The target is chorismate lyase from Aliikangiella.

Target sequence: MNPQILALLCDRGSLTGRFKQVMGATPRLTKLSQGMQFVSPLERRVLGIRPRQMALVREIKMGKGEQNWLFARTVVPLRTLTGVARRISMLNDTPIGKILFGRHGAARSSMHVELTLDYPRSVAQFDLPTDQLLWQRRSIFEFDSGPLMVREVFLPDCPIYES

Starting minibinder sequence: MEFRAEGEGMTFYRSEDPATGLYLAVTPDGVFLINGKRKTIDLIPESKAKFGPDSVIADLDGEKITFKRVQ

Backbone model:
């Protein structure tokens, strides 16, 4: 694996700067959706969300021109939406990194990267081939108020797939 | 999976048992376990890794695995 690609996948900071370094361009962030939703069994189990409880879900994409490089899904349990983490509900086109890595931010307690088919169903909006394996990064961030999950899917147009 | 000894501020180590397909990447952002067979990368706690001059011993779920620096 190319060391630059590995460095991008393992980066514990903001991906915007890393994309600029690796891809030669700063991506544009677009909010796709944000609101209260029921979440997946995996997300419920990992975050301690009861089946009948909704969570704040924020989905965004990053890319340039007609290319989509990254899809991100953030799941925030209701118990977490207080204190510093409450500001997440107020984001629009601002990267969540400003809250995660700010002065009173959160610790990343885990990071798992996998080449997988098991990514959020809303990724289907990007018209992917059936059985398209994609790199996905799943991180848990811990605020004093509780955890949240960020799932980042590297889309096929992302230059990391160019050999 | 092919790795160079160094790149992007990273140092690579390979499990002494090549059949495992396991590597470590030691980076400014932490220590990462790379499973080449499963195509996974996991951040591991730095307390679970003990560094020698050309090796790292990682405690992975109670099993100690020796990794040697990639030449």
């Amino acid at each position: 694996m190319n060391p630059q690609i590995l460095a991008l996948l393992c980066d514990r900071g903001s991906l915007t700067g890393r994309f600029k370094q690796v891809m030669g361009a700063t991506p544009r962030l677009t909010k796709l959706s944000q609101g209260m939703q029921f979440v997946s069994p995996l997300e419920r189990r990992v975050l301690g969300i009861r089946p009948r409880q909704m969570a704040l879900v924020r989905e965004i994409k990053m890319g340039k021109g007609e290319q989509n490089w990254l899809f991100a899904r953030t799941v925030v349990p209701l118990r977490t939406l207080t204190g510093v983490a409450r500001r997440i509900s107020m984001l629009n086109d601002t990267p969540i990194g400003k809250i995660l890595f700010g002065r009173h931010g959160a610790a990343r307690s885990s990071m798992h990267v996998e080449l997988t088919l098991d990514y959020p169903r809303s990724v289907a909006q990007f018209d992917l081939p059936t059985d398209q394996l994609l790199w996905q990064r799943r991180s848990i961030f811990e605020f004093d108020s509780g955890p949240l999950m960020v799932r980042e899917v590297f889309l096929p147009d992302c230059p990391i797939y160019e050999s | 999976m092919e790795f160079r000894a160094e790149g992007e501020g990273m140092t690579f180590y390979r499990s002494e048992d090549p059949a495992t397909g396991l590597y470590l990447a030691v980076t400014p952002d932490g220590v990462f376990l790379i499973n080449g067979k499963r195509k996974t990368i996991d951040l591991i706690p730095e307390s679970k890794a003990k560094f020698g001059p050309d090796s790292v011993i990682a405690d992975l779920d109670g099993e100690k695995i020796t990794f040697k620096r990639v030449q």

All structures and outcomes here are computed predictions, and none has been checked by experiment.

## Variant 1: E2R, E8R, K39I

With E2R, E8R and K39I, the binder scores below the starting design, which remains the current lead. Binder E8 lay against target P3, Q4 and A7, hydrogen bonding to Q4. R8 keeps A7 and forms a salt bridge with target D11, but sits near the target's like-charged R18. I39 retains a backbone bond to target L115 and adds W135, while R2 only grazes the surface. The whole binder also shifts, so blame is hard to assign.

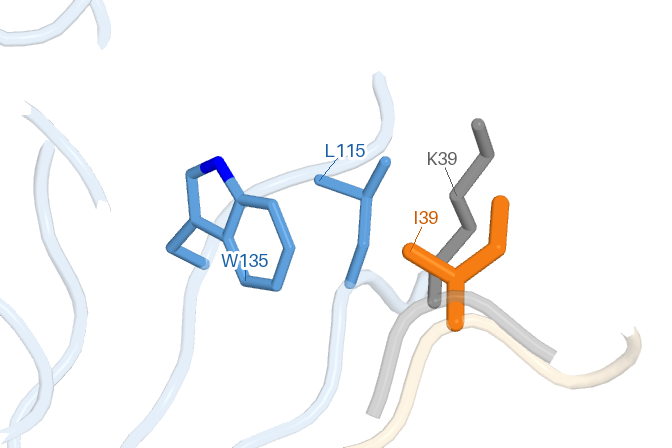
K39I beside target L115 and W135, with the old side chain gray, the new one orange and target residues blue. These views use one predicted model apiece and draw its polar contacts as dashes; the text goes by what most predictions agree on, which may be fewer bonds.

## Variant 2: M1Q, E8A

The pair M1Q and E8A comes out ahead in the prediction and is carried forward. Binder position 1 hardly engages the target in either form. In the loop, A8 gives up target A7 and the hydrogen bond to Q4 but still rests on P3 and Q4. A small, neutral side chain may fit better against this helix.

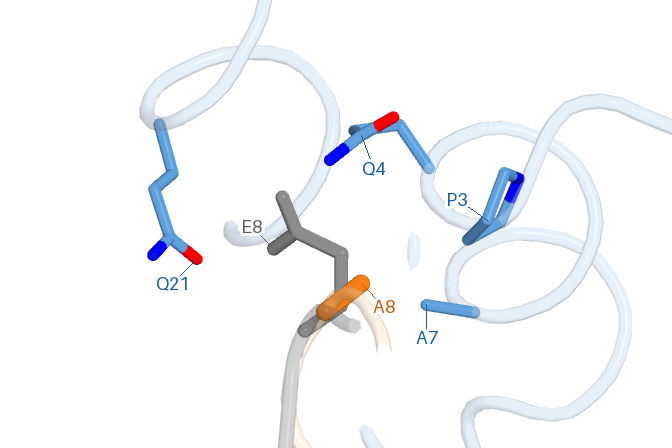
E8A with target P3, Q4, A7 and Q21.

## Variant 3: A25R, F32L, I41T

Combining A25R, F32L and I41T lowers predicted affinity sharply. In the current lead, these strand residues face the target: A25 brushes L6, F32 meets C10 and R12, and I41 covers L6, C10 and V113. The variant cannot be placed reliably, perhaps because it brings charge and polarity to a largely nonpolar patch.

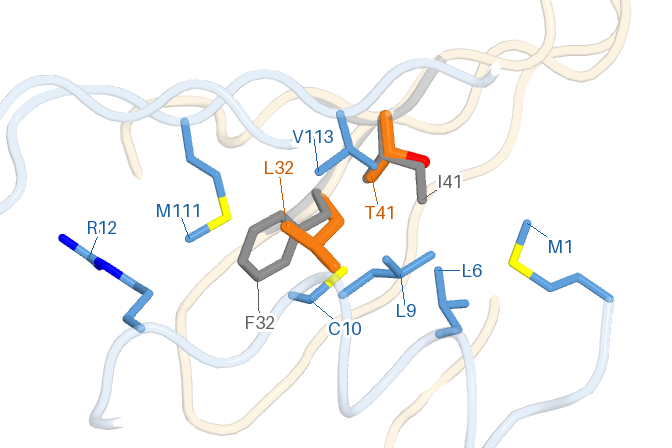
I41T and F32L, superimposed on the earlier pose, with target L6, C10, R12, M111 and V113.

## Variant 4: D29R, I41M

D29R with I41M falls far behind in the prediction. R29 keeps its backbone hydrogen bond to target R12 and removes a negative charge near target D11. M41 preserves the isoleucine's contacts and also reaches target W135. The contacts do not explain the loss, though flexible methionine may suit the strand less than beta-branched isoleucine.

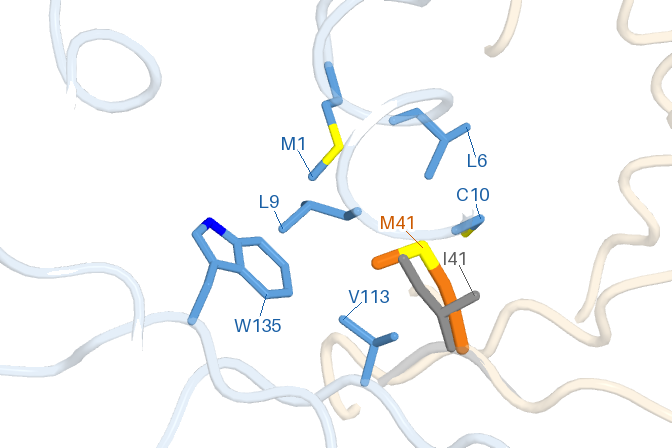
I41M among target L6, C10, V113 and W135.

## Variant 5: F32V, I41N

The F32V and I41N variant underperforms badly in silico, and its position on the target is uncertain. Valine offers less surface than phenylalanine to target C10 and R12, and asparagine would put an amide against target L6 and V113. Either could undermine the nonpolar core.

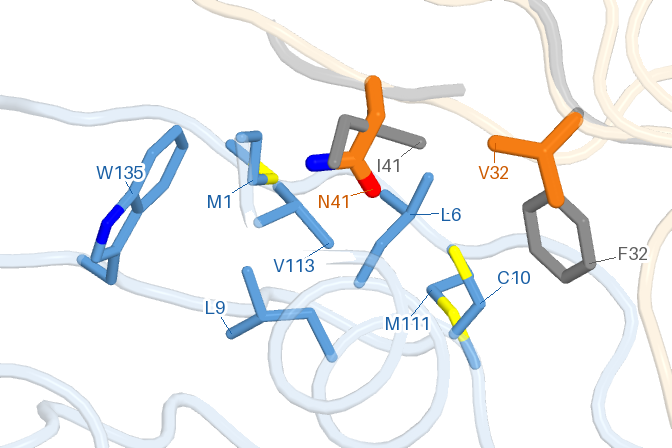
I41N and F32V, overlaid on the earlier pose, near target L6, C10, M111 and V113.

## Variant 6: M10H, D29E, D42E

Together, M10H, D29E and D42E score far below the current lead. The glutamates largely reproduce the aspartates' contacts, with E42 bonding to target H112 and E29 adding a bond to the backbone of target R12. However, where M10 spanned target P3, L6 and A7, H10 only skims L6. Binder A8 also loses target P3 and Q4, and I41 loses L6, so a looser hold on the helix seems the likelier cause.

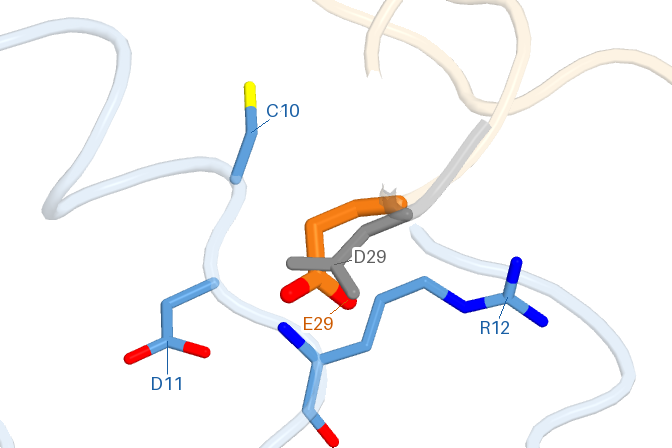
D29E beside target C10, D11 and R12.

## Variant 7: A8K, L43F

Predicted affinity is much lower with A8K and L43F. K8 leaves target P3 and Q4, and binder M10 loses P3 too. F43 behaves like the leucine, touching target R12 and pairing with the M111 backbone. This again suggests that long, charged residues fit poorly at position 8, although F43 may contribute.

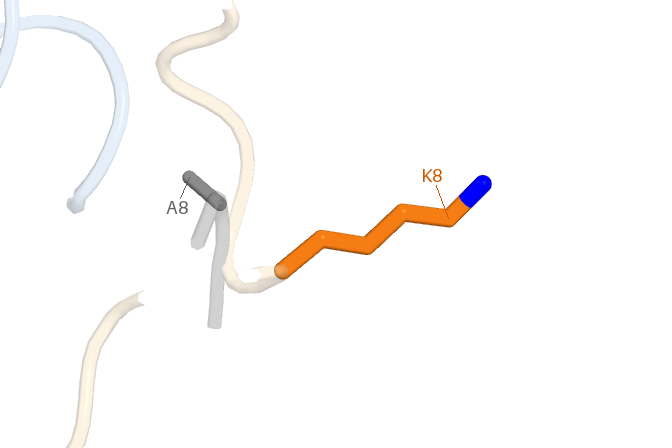
A8K, with the old binder superimposed on the new pose and no target residue near enough to draw.

## Variant 8: F3Y, G7E

With F3Y and G7E, the binder outperforms the current lead in silico and replaces it. Y3 keeps the phenylalanine's contact with target L6 and adds P3, while E7 rests on that proline, which glycine scarcely reached. Binder I41 also picks up target L9. Better coverage of the proline ring by these two loop residues plausibly explains the gain.

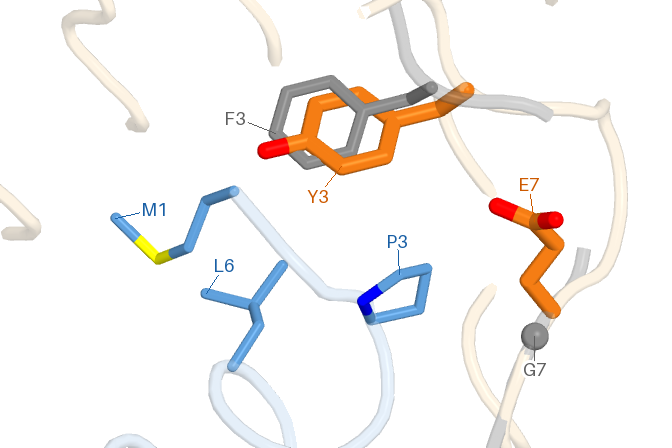
F3Y and G7E around target M1, P3 and L6.

## Variant 9: M10F, G30S, K39N

M10F, G30S and K39N raise predicted affinity, and all three are kept. F10 trades target P3 for C10 while holding L6 and A7, laying an aromatic ring along the nonpolar helix face. S30 hydrogen bonds to target R12, where glycine had no lasting contact. N39 keeps the backbone pairing with target L115 and adds W135. These gains apparently outweigh the packing lost by Y3 on target L6 and D29 on target R12, but no single mutation can take the credit.

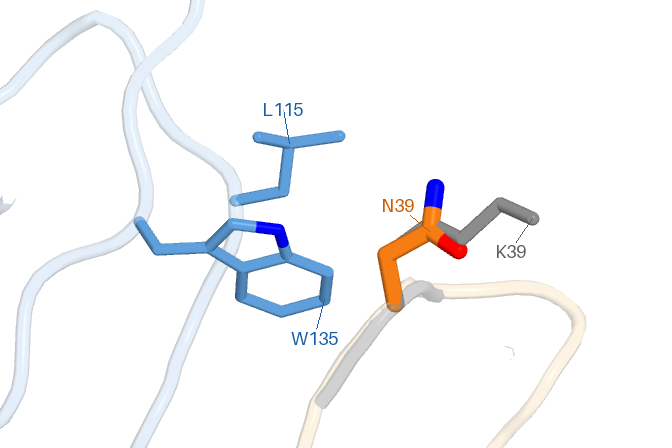
K39N next to target L115 and W135.

## Variant 10: I34V, S47K

I34V plus S47K scores level with the current lead and is not adopted. V34 touches target L6 as isoleucine did, and loop position 47 stays clear of the target. Binder F32 gains target M111 without evident benefit. Position 34 seems to tolerate a slightly smaller aliphatic residue.

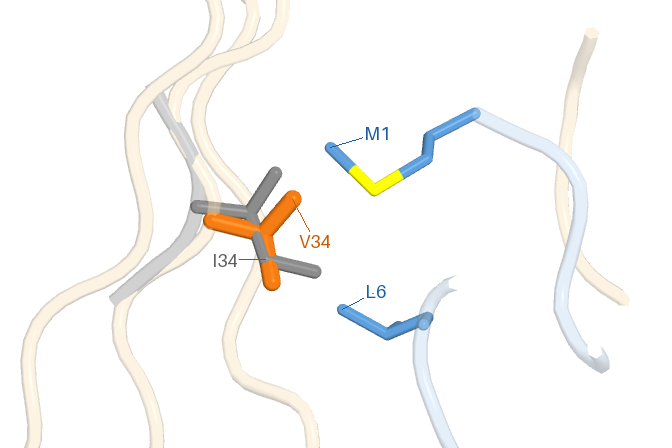
I34V near target M1 and L6.

## Variant 11: A19S, G36Q, I44V

The prediction is essentially unchanged by A19S, G36Q and I44V, so the current lead stands. None of these loop positions engaged the target consistently before, and now only Q36 grazes target M1, which fits a neutral result.

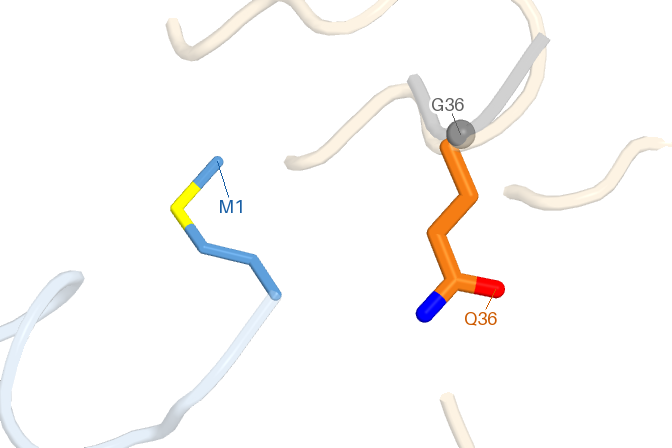
G36Q beside target M1.

## Variant 12: K48N, D54Q

K48N and D54Q put the binder behind in the prediction. Neither loop position makes a lasting target contact before or after. Binder E7 does lose target P3, so the effect may be indirect, but the local contacts offer no explanation.

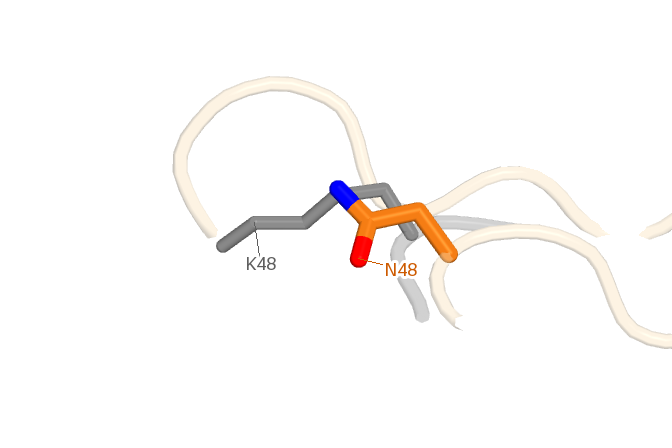
K48N, with no target residue close enough to show.

## Variant 13: A25M, I41K

Introducing A25M and I41K causes a large drop in predicted affinity, leaving no dependable binding mode. Binder I41 was nestled among target M1, L6, L9, C10 and V113, where burying a lysine would probably be costly. M25 might also crowd target L6, which alanine just reached.

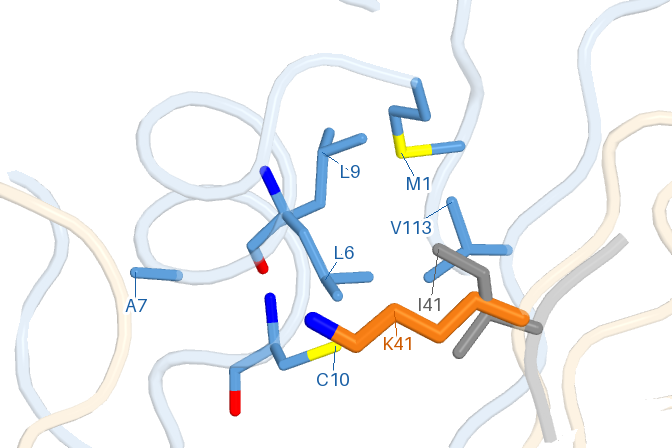
I41K, placed on the earlier pose, among target M1, L6, L9, C10 and V113.

## Variant 14: G36Q, L60I

G36Q paired with L60I performs on a par with the current lead in silico, and neither is retained. Loop position 36 and strand position 60 have no persistent target contact in either design, so the interface probably notices little.

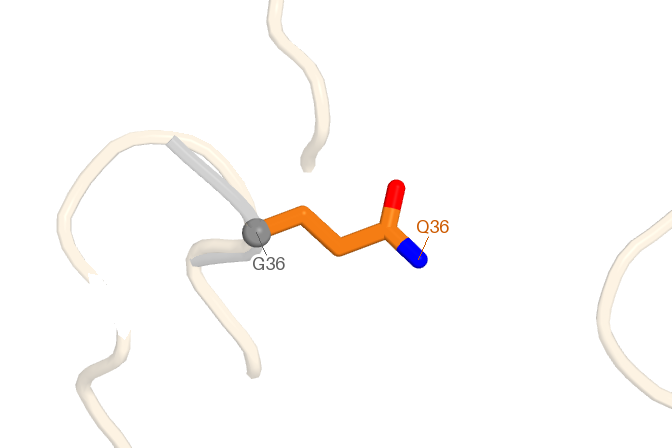
G36Q, with no target residue within drawing range.

## Variant 15: E7L, F10L, R38K

The combination of E7L, F10L and R38K scores far below the current lead. Of the target residues under F10 (L6, A7 and C10), L10 retains only A7. Binder positions 3, 7 and 8 all release target P3, while position 38 remains off the interface. The loop appears to lose most of its grip on the helix.

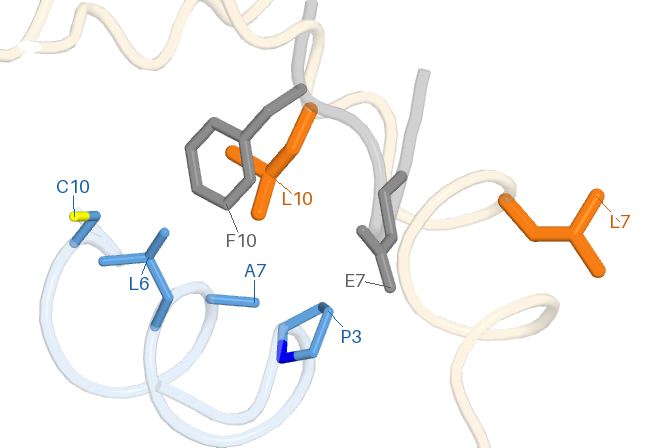
F10L and E7L facing target P3, L6, A7 and C10.

## Variant 16: E7K, F10I

E7K with F10I underperforms by a wide margin in silico. I10 holds target L6 and A7 but misses C10. Binder K7 and Y3 no longer reach target P3, and I41 loses target L6. Isoleucine may be too small to replace the ring, though its effect cannot be separated from that of E7K.

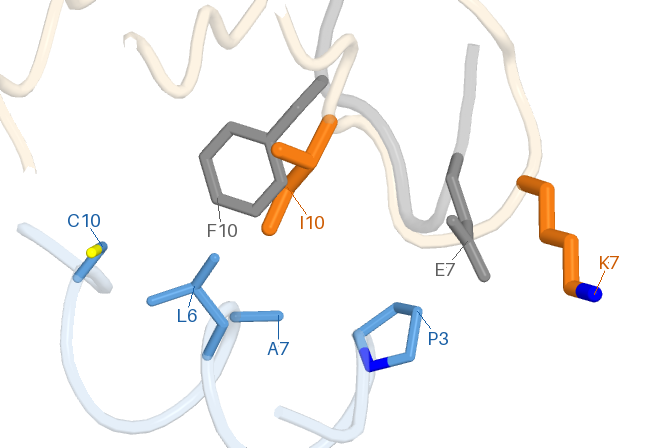
F10I and E7K alongside target P3, L6, A7 and C10.

## The resulting design

The best design is variant 9, which carries M1Q, F3Y, G7E, E8A, M10F, G30S and K39N. It scores far above the start, with a confidently predicted interface.

Final sequence: QEYRAEEAGFTFYRSEDPATGLYLAVTPDSVFLINGKRNTIDLIPESKAKFGPDSVIADLDGEKITFKRVQ

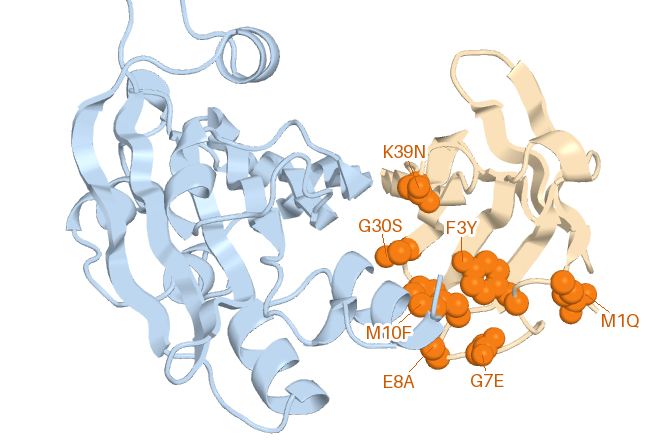
The final complex, with the target pale blue, the binder pale orange and side chains that differ from the start as orange spheres.

## What this target wants from a binder

The predictions favor a binder strand that pairs with the target's own, through backbone bonds from positions 39, 41 and 43 to target L115, V113 and M111. Alongside, binder T40 rests on target H112 and E114, and D42 hydrogen bonds to H112.

They also favor a hydrophobic cover for target L6 and C10, built from binder I41, F10, F12, F32 and I34, with valine tolerated at 34. Every variant that replaces I41 or F10 falls far behind, though always in company with other mutations. At the edges, the favored arrangement gathers Y3, E7 and a small A8 around target P3, and offers target R12 hydrogen bonds from S30 and the D29 backbone.

The predictions argue against polar or charged residues at binder position 41, long charged ones at 8, and changes at 7 and 10 that uncover the target helix. Mutations confined to positions away from the interface bring no predicted gain.